Design review of a minibinder against Nitrospirota archease

The target is archease from Nitrospirota, possibly a single domain of it: MEEFQVSEEIATGEMSLAARGDSLEGLFRATAKGLFETMVDTEEVRPEIGKELLLSADSIDRLLFHWLSELIQLRDRENLYFSFFEVKIERGPRHRIQGVAMGELIDPTRHPVRNEVAAIRSNPFQIVRRGEAWQVNILFDR

The starting binder has 66 residues: MRRLEDDPEYLELFRRLSALQERYMARSDVVPPEDLPALKEEHRAEKREIERALRAVIRRFFRRQR

This is the structural model for those sequences.
């Protein structure tokens, strides 16, 4: 099971993402999907271009932050939205992720922007474990 | 094989997913509105099956990349 919810704070307009998964891979998939659902209707984003990501970090929190931030950088550098994500996580002294994101070139007529997301806020940012599930709340910078 | 997009199984599954999306769009344009929920559920079920196979191919690709 993996799931997410995007929310907007009425008073400030601040956007946030709550996600959970039964595995770290599930959590990483859910946060990536939630990130792009914040920006666009991912049902309208066809899986026509695949991008491979290879990243590492000293903590799982940092790995997730780097994963999502790199997806945003790919969006900006290559003019892509993504709708499908797969990952493999290897934990160790340095944690590693192999990722694939699939999507297509942004077409303003088929991909009207829901919300602009400039970055992932680095603080607060903490993955927690609740029972057998992994959870995180992520704030966006607009 | 150095890129995911050079994998024949990946390409075949990609073609199937594109074809499924195209059929769904064409059908959704012509069915009565009361039939759309059932059509969407059928589409999502078929999409999940193709995506399951696609994840298996991608996970095999991950093993090759070290």
């Amino acid at each position: 099971m993996e799931e997410f919810q995007v929310s907007e704070e009425i008073a400030t307009g601040e956007m946030s993402l709550a996600a959970r998964g039964d595995s770290l891979e599930g959590l990483f998939r859910a946060t990536a999907k939630g990130l792009f659902e914040t920006m666009v209707d991912t049902e309208e984003v066809r899986p026509e271009i695949g991008k491979e990501l290879l990243l590492s970090a000293d903590s799982i929190d940092r790995l997730l932050f780097h994963w999502l931030s790199e997806l945003i950088q790919l969006r900006d550098r290559e003019n892509l939205y993504f709708s499908f994500f797969e990952v493999k996580i290897e934990r160790g002294p340095r944690h590693r992720i192999q990722g694939v994101a699939m999507g297509e070139l942004i077409d303003p007529t088929r991909h009207p922007v829901r919300n602009e997301v400039a970055a992932i806020r680095s603080n607060p940012f903490q993955i927690v474990r609740r029972g057998e599930a992994w959870q995180v709340n992520i704030l966006f910078d607009r | 094989m150095r890129r995911l997009e050079d994998d024949p199984e990946y390409l075949e599954l990609f073609r199937r997913l594109s074809a499924l999306q195209e059929r769904y769009m064409a059908r959704s344009d012509v069915v009565p509105p009361e039939d759309l929920p059932a059509l969407k559920e059928e589409h999502r079920a078929e999409k999940r099956e193709i995506e399951r196979a696609l994840r298996a191919v991608i996970r095999r690709f991950f093993r090759r990349q070290r």

The site includes a target strand face carrying Phe84, Glu86, Val100 and Met102, and a neighboring stretch from Asp41 to Glu48 that combines acidic residues with Arg46 and Pro47. The binder's second helix lies against the strands, while its first passes Pro47.

All structures and binding effects described here come from prediction, and none from laboratory measurement. Each design is made from the best so far, called the incumbent, and judged against it.

1. R55I/R59K, compared with the starting binder, is predicted to reduce affinity greatly. Both original arginines, on helix 2, form salt bridges with target Glu86, and Arg55 also lies against target Phe84 and hydrogen-bonds to the Phe85 backbone. Isoleucine can make neither polar interaction, a plausible cause, but the mutant has no reliable modelled placement to inspect.

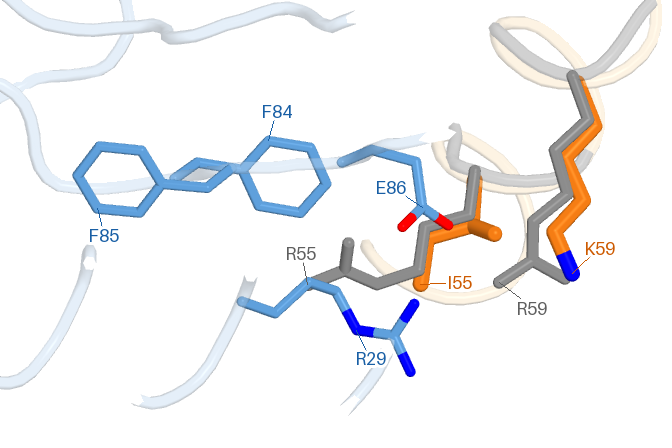
R55I/R59K near target Arg29, Phe84, Phe85 and Glu86, with old side chains gray, new ones orange and target residues blue. Here and below, any dashes link polar atoms that lie close in one sampled model; some don't hold up in repeat predictions, and the text doesn't count them.

2. For F62L/Q65I, the prediction in a word is worse, and by a wide margin. Binder Phe62, late in helix 2, covers target residues Glu86 to Lys88 and Gln98 to Val100. Leucine reaches only Val87 and Gln98, and position 65 merely grazes the target with either side chain. The lost coverage is the likelier cause.

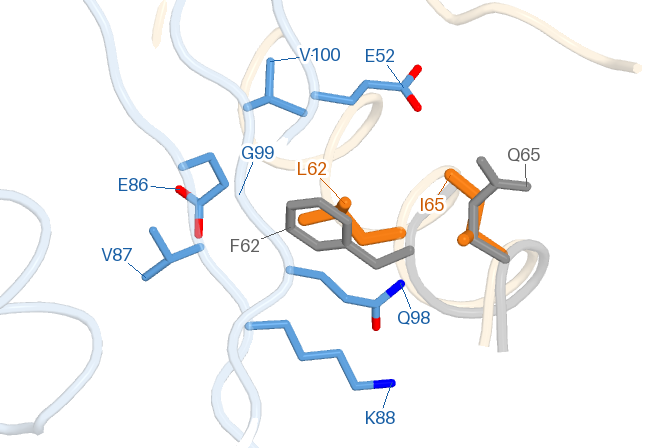
F62L/Q65I beside target Glu52, Glu86 to Lys88 and Gln98 to Val100.

3. Engineered into the incumbent, E51I/I58L sharply loosens predicted binding. On helix 2, position 51 still touches target Phe84, and position 58 still meets Phe84, Glu86 and Val100. These unchanged contacts do not explain the loss, and the starting binder remains the incumbent.

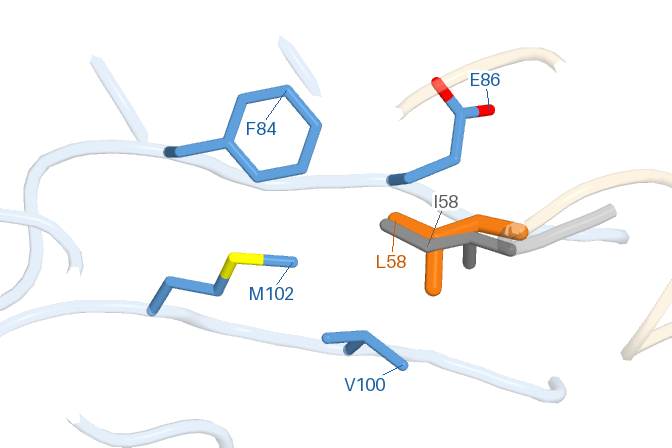
I58L with target Phe84, Glu86, Val100 and Met102.

4. F62W is predicted to enhance affinity and is carried forward. Tryptophan covers the same target residues as phenylalanine, although the backbone hydrogen bond to Gln98 disappears and binder Leu4 shifts from target Val100 to Glu52. The larger ring probably fills this broad patch better, lying over glycine at target position 99, where no side chain obstructs it.

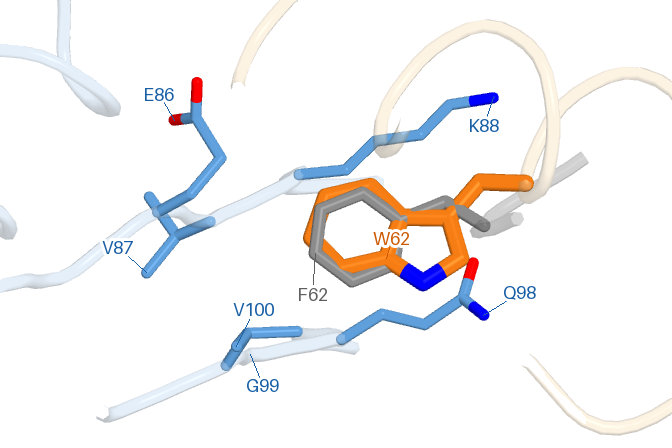
F62W over target Glu86 to Lys88 and Gln98 to Val100.

5. M25R is, in a word, worse for predicted binding. Binder Met25, on helix 1, rests against target Glu44. Arginine makes that contact a salt bridge, but also brings positive charge near target Arg46 and Arg110, while binder Arg66 loses its bridge to target Glu90. These costs may outweigh the new pairing in this background.

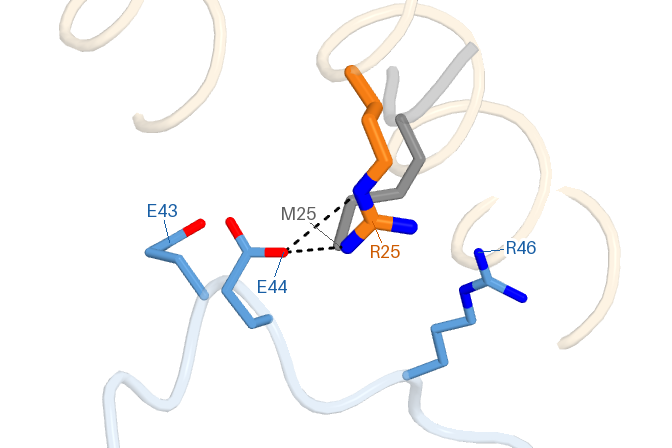
M25R near target Glu43, Glu44 and Arg46.

6. Introduced into the incumbent, E51L/R52E/R55Q loosens modelled binding. Leu51 adds target Pro47 to its Phe84 contact, and binder position 52 has no lasting contact before or after. Gln55 keeps Phe84 but gives up the Glu86 salt bridge and the Phe85 backbone bond. That loss is a reasonable suspect, though several helix 1 contacts also vanish.

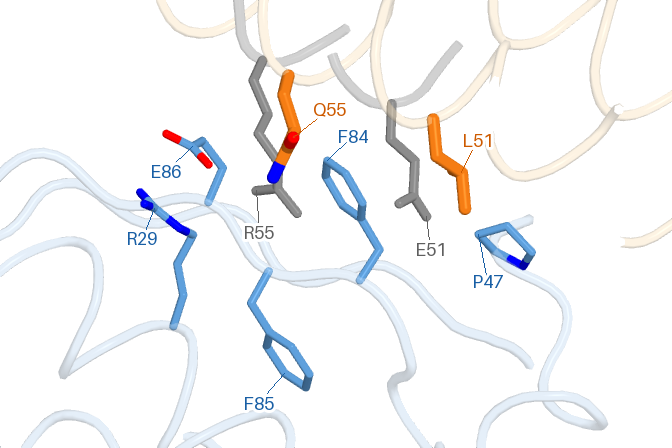
R55Q and E51L with target Arg29, Pro47 and Phe84 to Glu86.

7. F14S/E22D/L54I, compared with the incumbent, is predicted to enhance affinity and takes its place. On helix 1, Ser14 trades phenylalanine's contacts with target Pro47, Glu48, Ile49 and Met102 for a hydrogen bond to the Pro47 backbone. Asp22 forms a salt bridge with target Arg46, where glutamate had no stable partner. On helix 2, Ile54 keeps target Phe84 but loses Met102. Binder His43 and Lys47 also engage target Glu43. The new polar pairings may outweigh the lost packing, but no mutation can take sole credit.

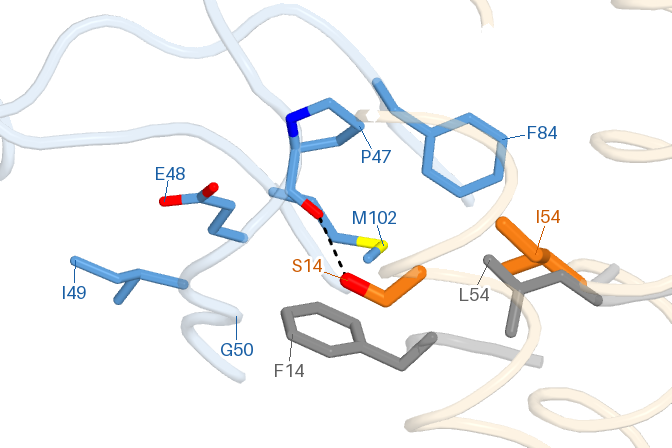
F14S and L54I beside target Pro47 to Gly50, Phe84 and Met102.

8. The short verdict on M25R/R55Q/R59L is far worse predicted binding. Arg25 bridges to target Glu44, again close to Arg46. Gln55 offers target Glu86 a hydrogen bond in place of a salt bridge. Leu59 disengages, whereas Arg59 pairs with target Glu25 and Glu86 and bonds to the Val87 backbone. Removing both positive charges from this acidic patch probably accounts for much of the damage.

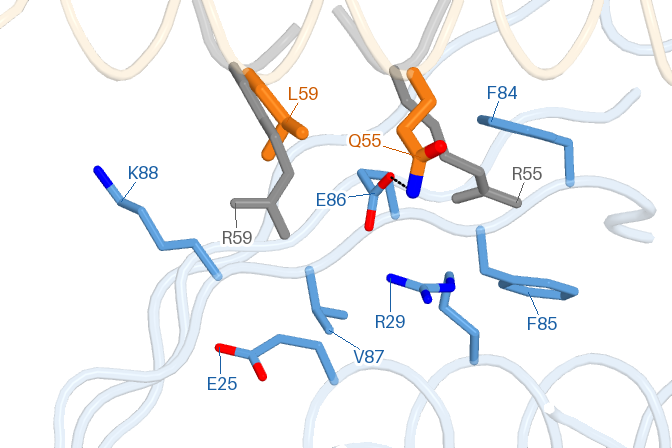
R55Q and R59L with target Glu25, Arg29 and Phe84 to Lys88.

9. Built into the incumbent, S14Y/W62S greatly weakens predicted binding. The mutations replace the serine that bonds to target Pro47 and remove the large ring lying across the strands. The model cannot place this binder with confidence, so the new contacts are unknown, but serine is presumably too small to stand in for Trp62.

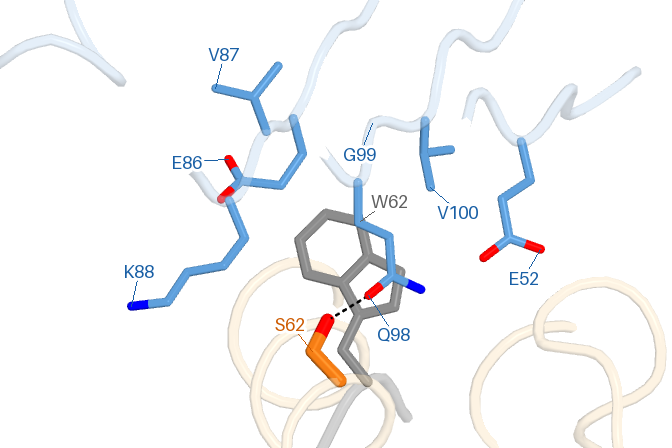
W62S near target Glu52, Glu86 to Lys88 and Gln98 to Val100.

10. Q21M/I54L is expected to raise affinity and becomes the incumbent. Gln21, on helix 1, hydrogen-bonds to the backbone of target Glu43 and Val45; methionine instead nestles against Glu43 and Pro47. Restoring Leu54 recovers target Met102, and binder Ile58 regains Phe84. Closer nonpolar packing on both helices is a plausible explanation, with each mutation's share unresolved.

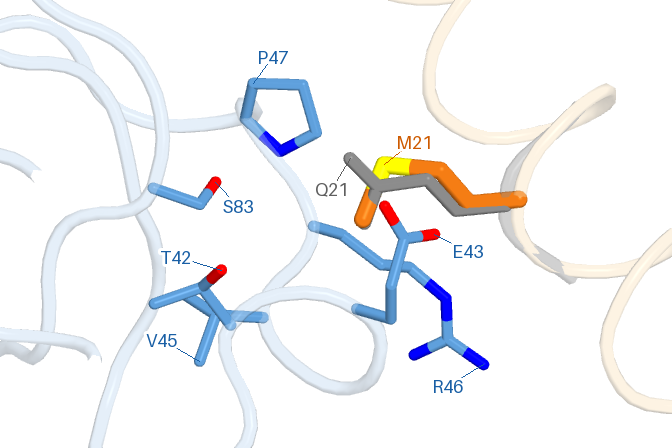
Q21M among target Thr42, Glu43, Val45 to Pro47 and Ser83.

11. Summed up in a word, the predicted effect of M21F is neutral. The ring keeps target Pro47 and exchanges Glu43 for Arg46, while binder Ser14, Ser18 and His43 each lose a contact. The position appears to tolerate either hydrophobic side chain, and Met21 stays.

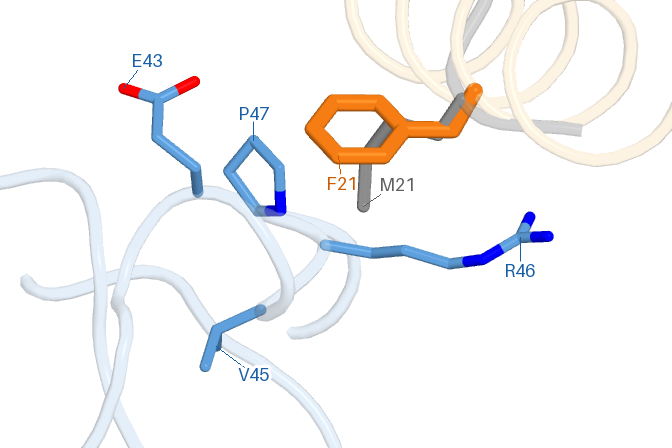
M21F with target Glu43 and Val45 to Pro47, the old binder laid onto the new pose.

12. Engineered into the incumbent, S14V/M25K/W62S loosens predicted binding. Val14 touches target Glu48 but lacks the Pro47 backbone bond, and Lys25 fails to keep methionine's contact with target Glu44. Ser62 only brushes target Gln98, leaving tryptophan's patch uncovered. That is the most conspicuous loss, although binder Met21 also slips from target Glu43 and Pro47 toward Arg46.

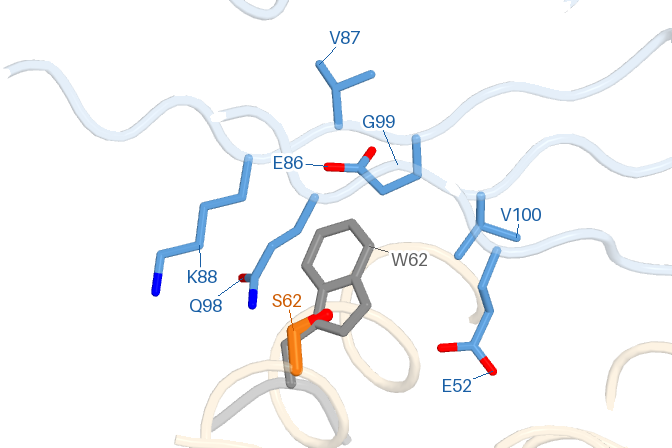
W62S beside target Glu52, Glu86 to Lys88 and Gln98 to Val100.

13. E51D/R55D, compared with the incumbent, is predicted to reduce affinity severely. It shortens a side chain that touches target Phe84 and reverses the charge of one that pairs with target Glu86. No dependable binding arrangement emerges, so repulsion between binder Asp55 and target Glu86 is only an inference from chemistry.

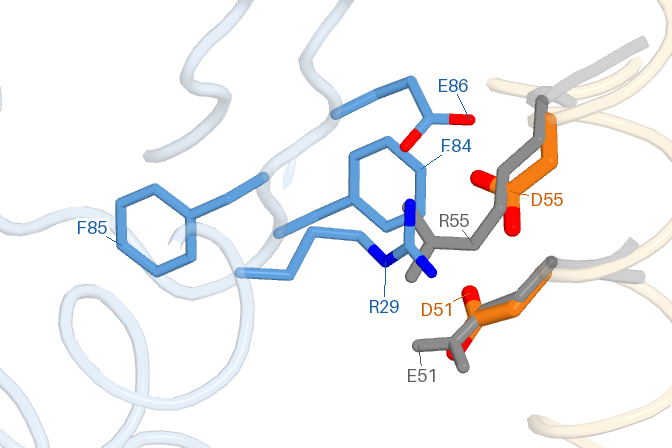
R55D and E51D near target Arg29 and Phe84 to Glu86.

14. One word covers the prediction for S14M/M25N: worse. Met14 reaches target Glu48 and Met102 but forfeits the Pro47 backbone bond. Asn25 leaves target Glu44 and scarcely reaches Arg46. Binder Ser18 gains hydrogen bonds to that arginine, yet Met21 again leaves target Glu43 and Pro47, suggesting that helix 1 sits less favorably.

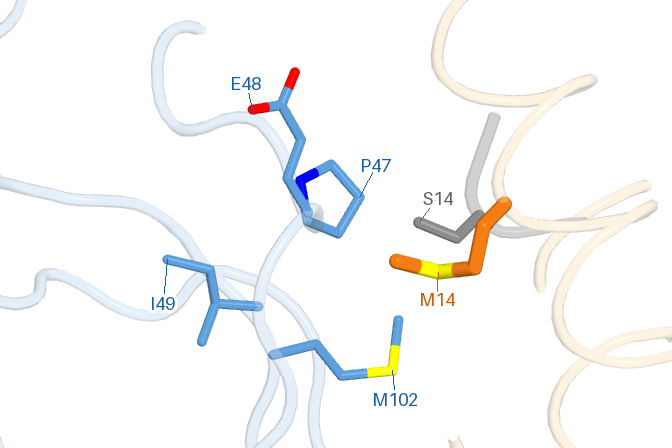
S14M with target Pro47 to Ile49 and Met102.

15. Placed in the incumbent, E51M/R59K weakens computed binding. Met51 adds target Pro47 to its Phe84 contact. Lys59 keeps the salt bridge to target Glu86 but loses Glu25 and the Val87 backbone bond, and several helix 1 contacts shift. Arginine's branched tip can serve several partners at once, which may be why positive charge alone falls short here.

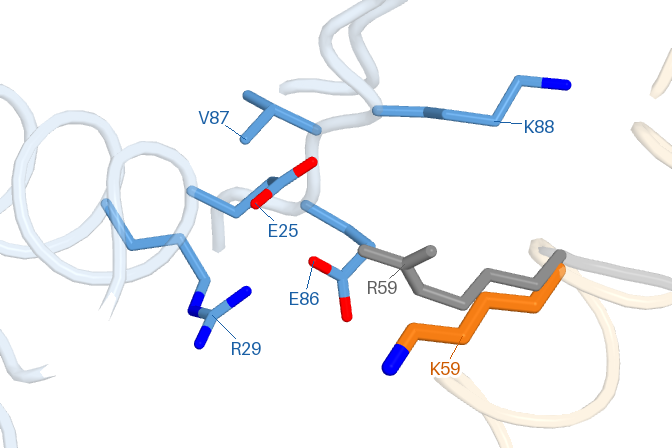
R59K with target Glu25, Arg29 and Glu86 to Lys88.

16. M25R/S28R is predicted to enhance affinity and replaces the incumbent. Arg25 bridges to target Glu44 and hydrogen-bonds to the Glu43 backbone, though it remains near Arg46. One helical turn along, Arg28 bridges to target Asp41 and Glu44, where serine had no steady partner. Since M25R alone fares worse in design 5, the gain may come from Arg28, from the pair, or from a changed background in which binder Asp22 offsets target Arg46.

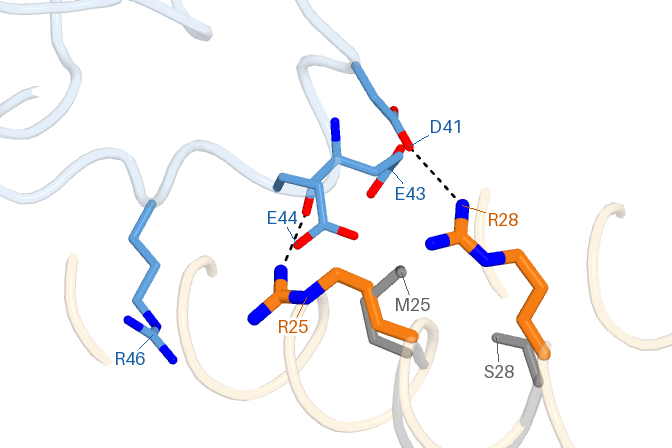
M25R/S28R facing target Asp41, Glu43, Glu44 and Arg46.

17. For L4M/L17W/R25Q, the one-word prediction is worse. Met4, in the binder's opening loop, adds target Glu52 to Val100, and Trp17, on helix 1, adds Phe84 to Pro47. Gln25 hydrogen-bonds to target Glu44 and Arg46 but gives up the salt bridge, and binder Met21 leaves target Glu43 and Pro47. The extra nonpolar contacts apparently do not repay these losses.

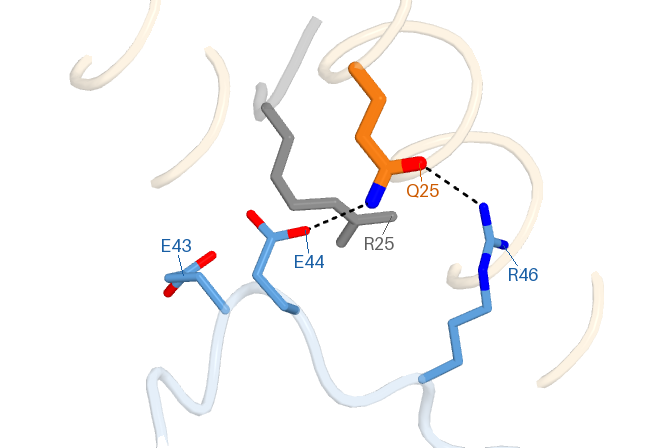
R25Q near target Glu43, Glu44 and Arg46.

The best overall is design 16, which carries F14S/Q21M/E22D/M25R/S28R/F62W relative to the start. It has a confidently modelled interface and is predicted to bind far better than the starting binder.

Its sequence is: MRRLEDDPEYLELSRRLSALMDRYRARRDVVPPEDLPALKEEHRAEKREIERALRAVIRRFWRRQR

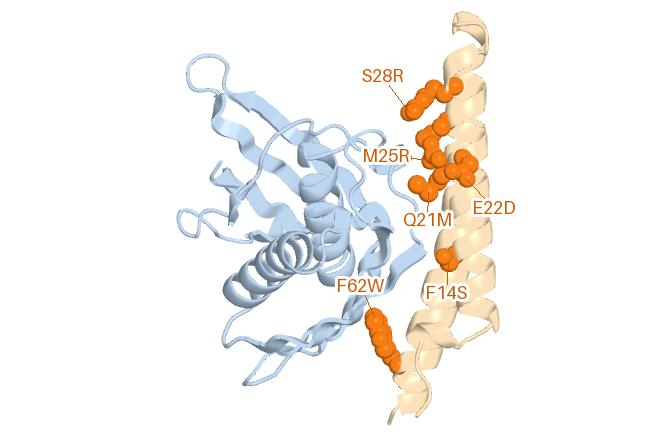
The final complex, with the target pale blue, the binder pale orange and side chains that differ from the start as orange spheres.

On helix 2, the predictions favor a large aromatic at binder position 62, with tryptophan preferred to phenylalanine in an isolated comparison. They favor keeping Arg55 and Arg59 around target Glu86, despite nearby target Arg29, and Leu54 and Ile58 over target Phe84, Val100 and Met102. Every design that shrinks position 62 or replaces Glu51, Arg55 or Arg59 fares worse, so those changes are best avoided, although each is tested only alongside other mutations.

On helix 1, the predictions favor a small hydrogen-bond donor at binder position 14 and methionine or phenylalanine at 21, both beside target Pro47. They also favor matching the local charges, with Asp22 against target Arg46 and Arg25 together with Arg28 against the Asp41 and Glu44 patch. Apart from the comparison at 21, these preferences rest on combined mutations. An added salt bridge or hydrophobic contact is no guarantee of better predicted binding, especially when it brings like charges together or displaces contacts already in place.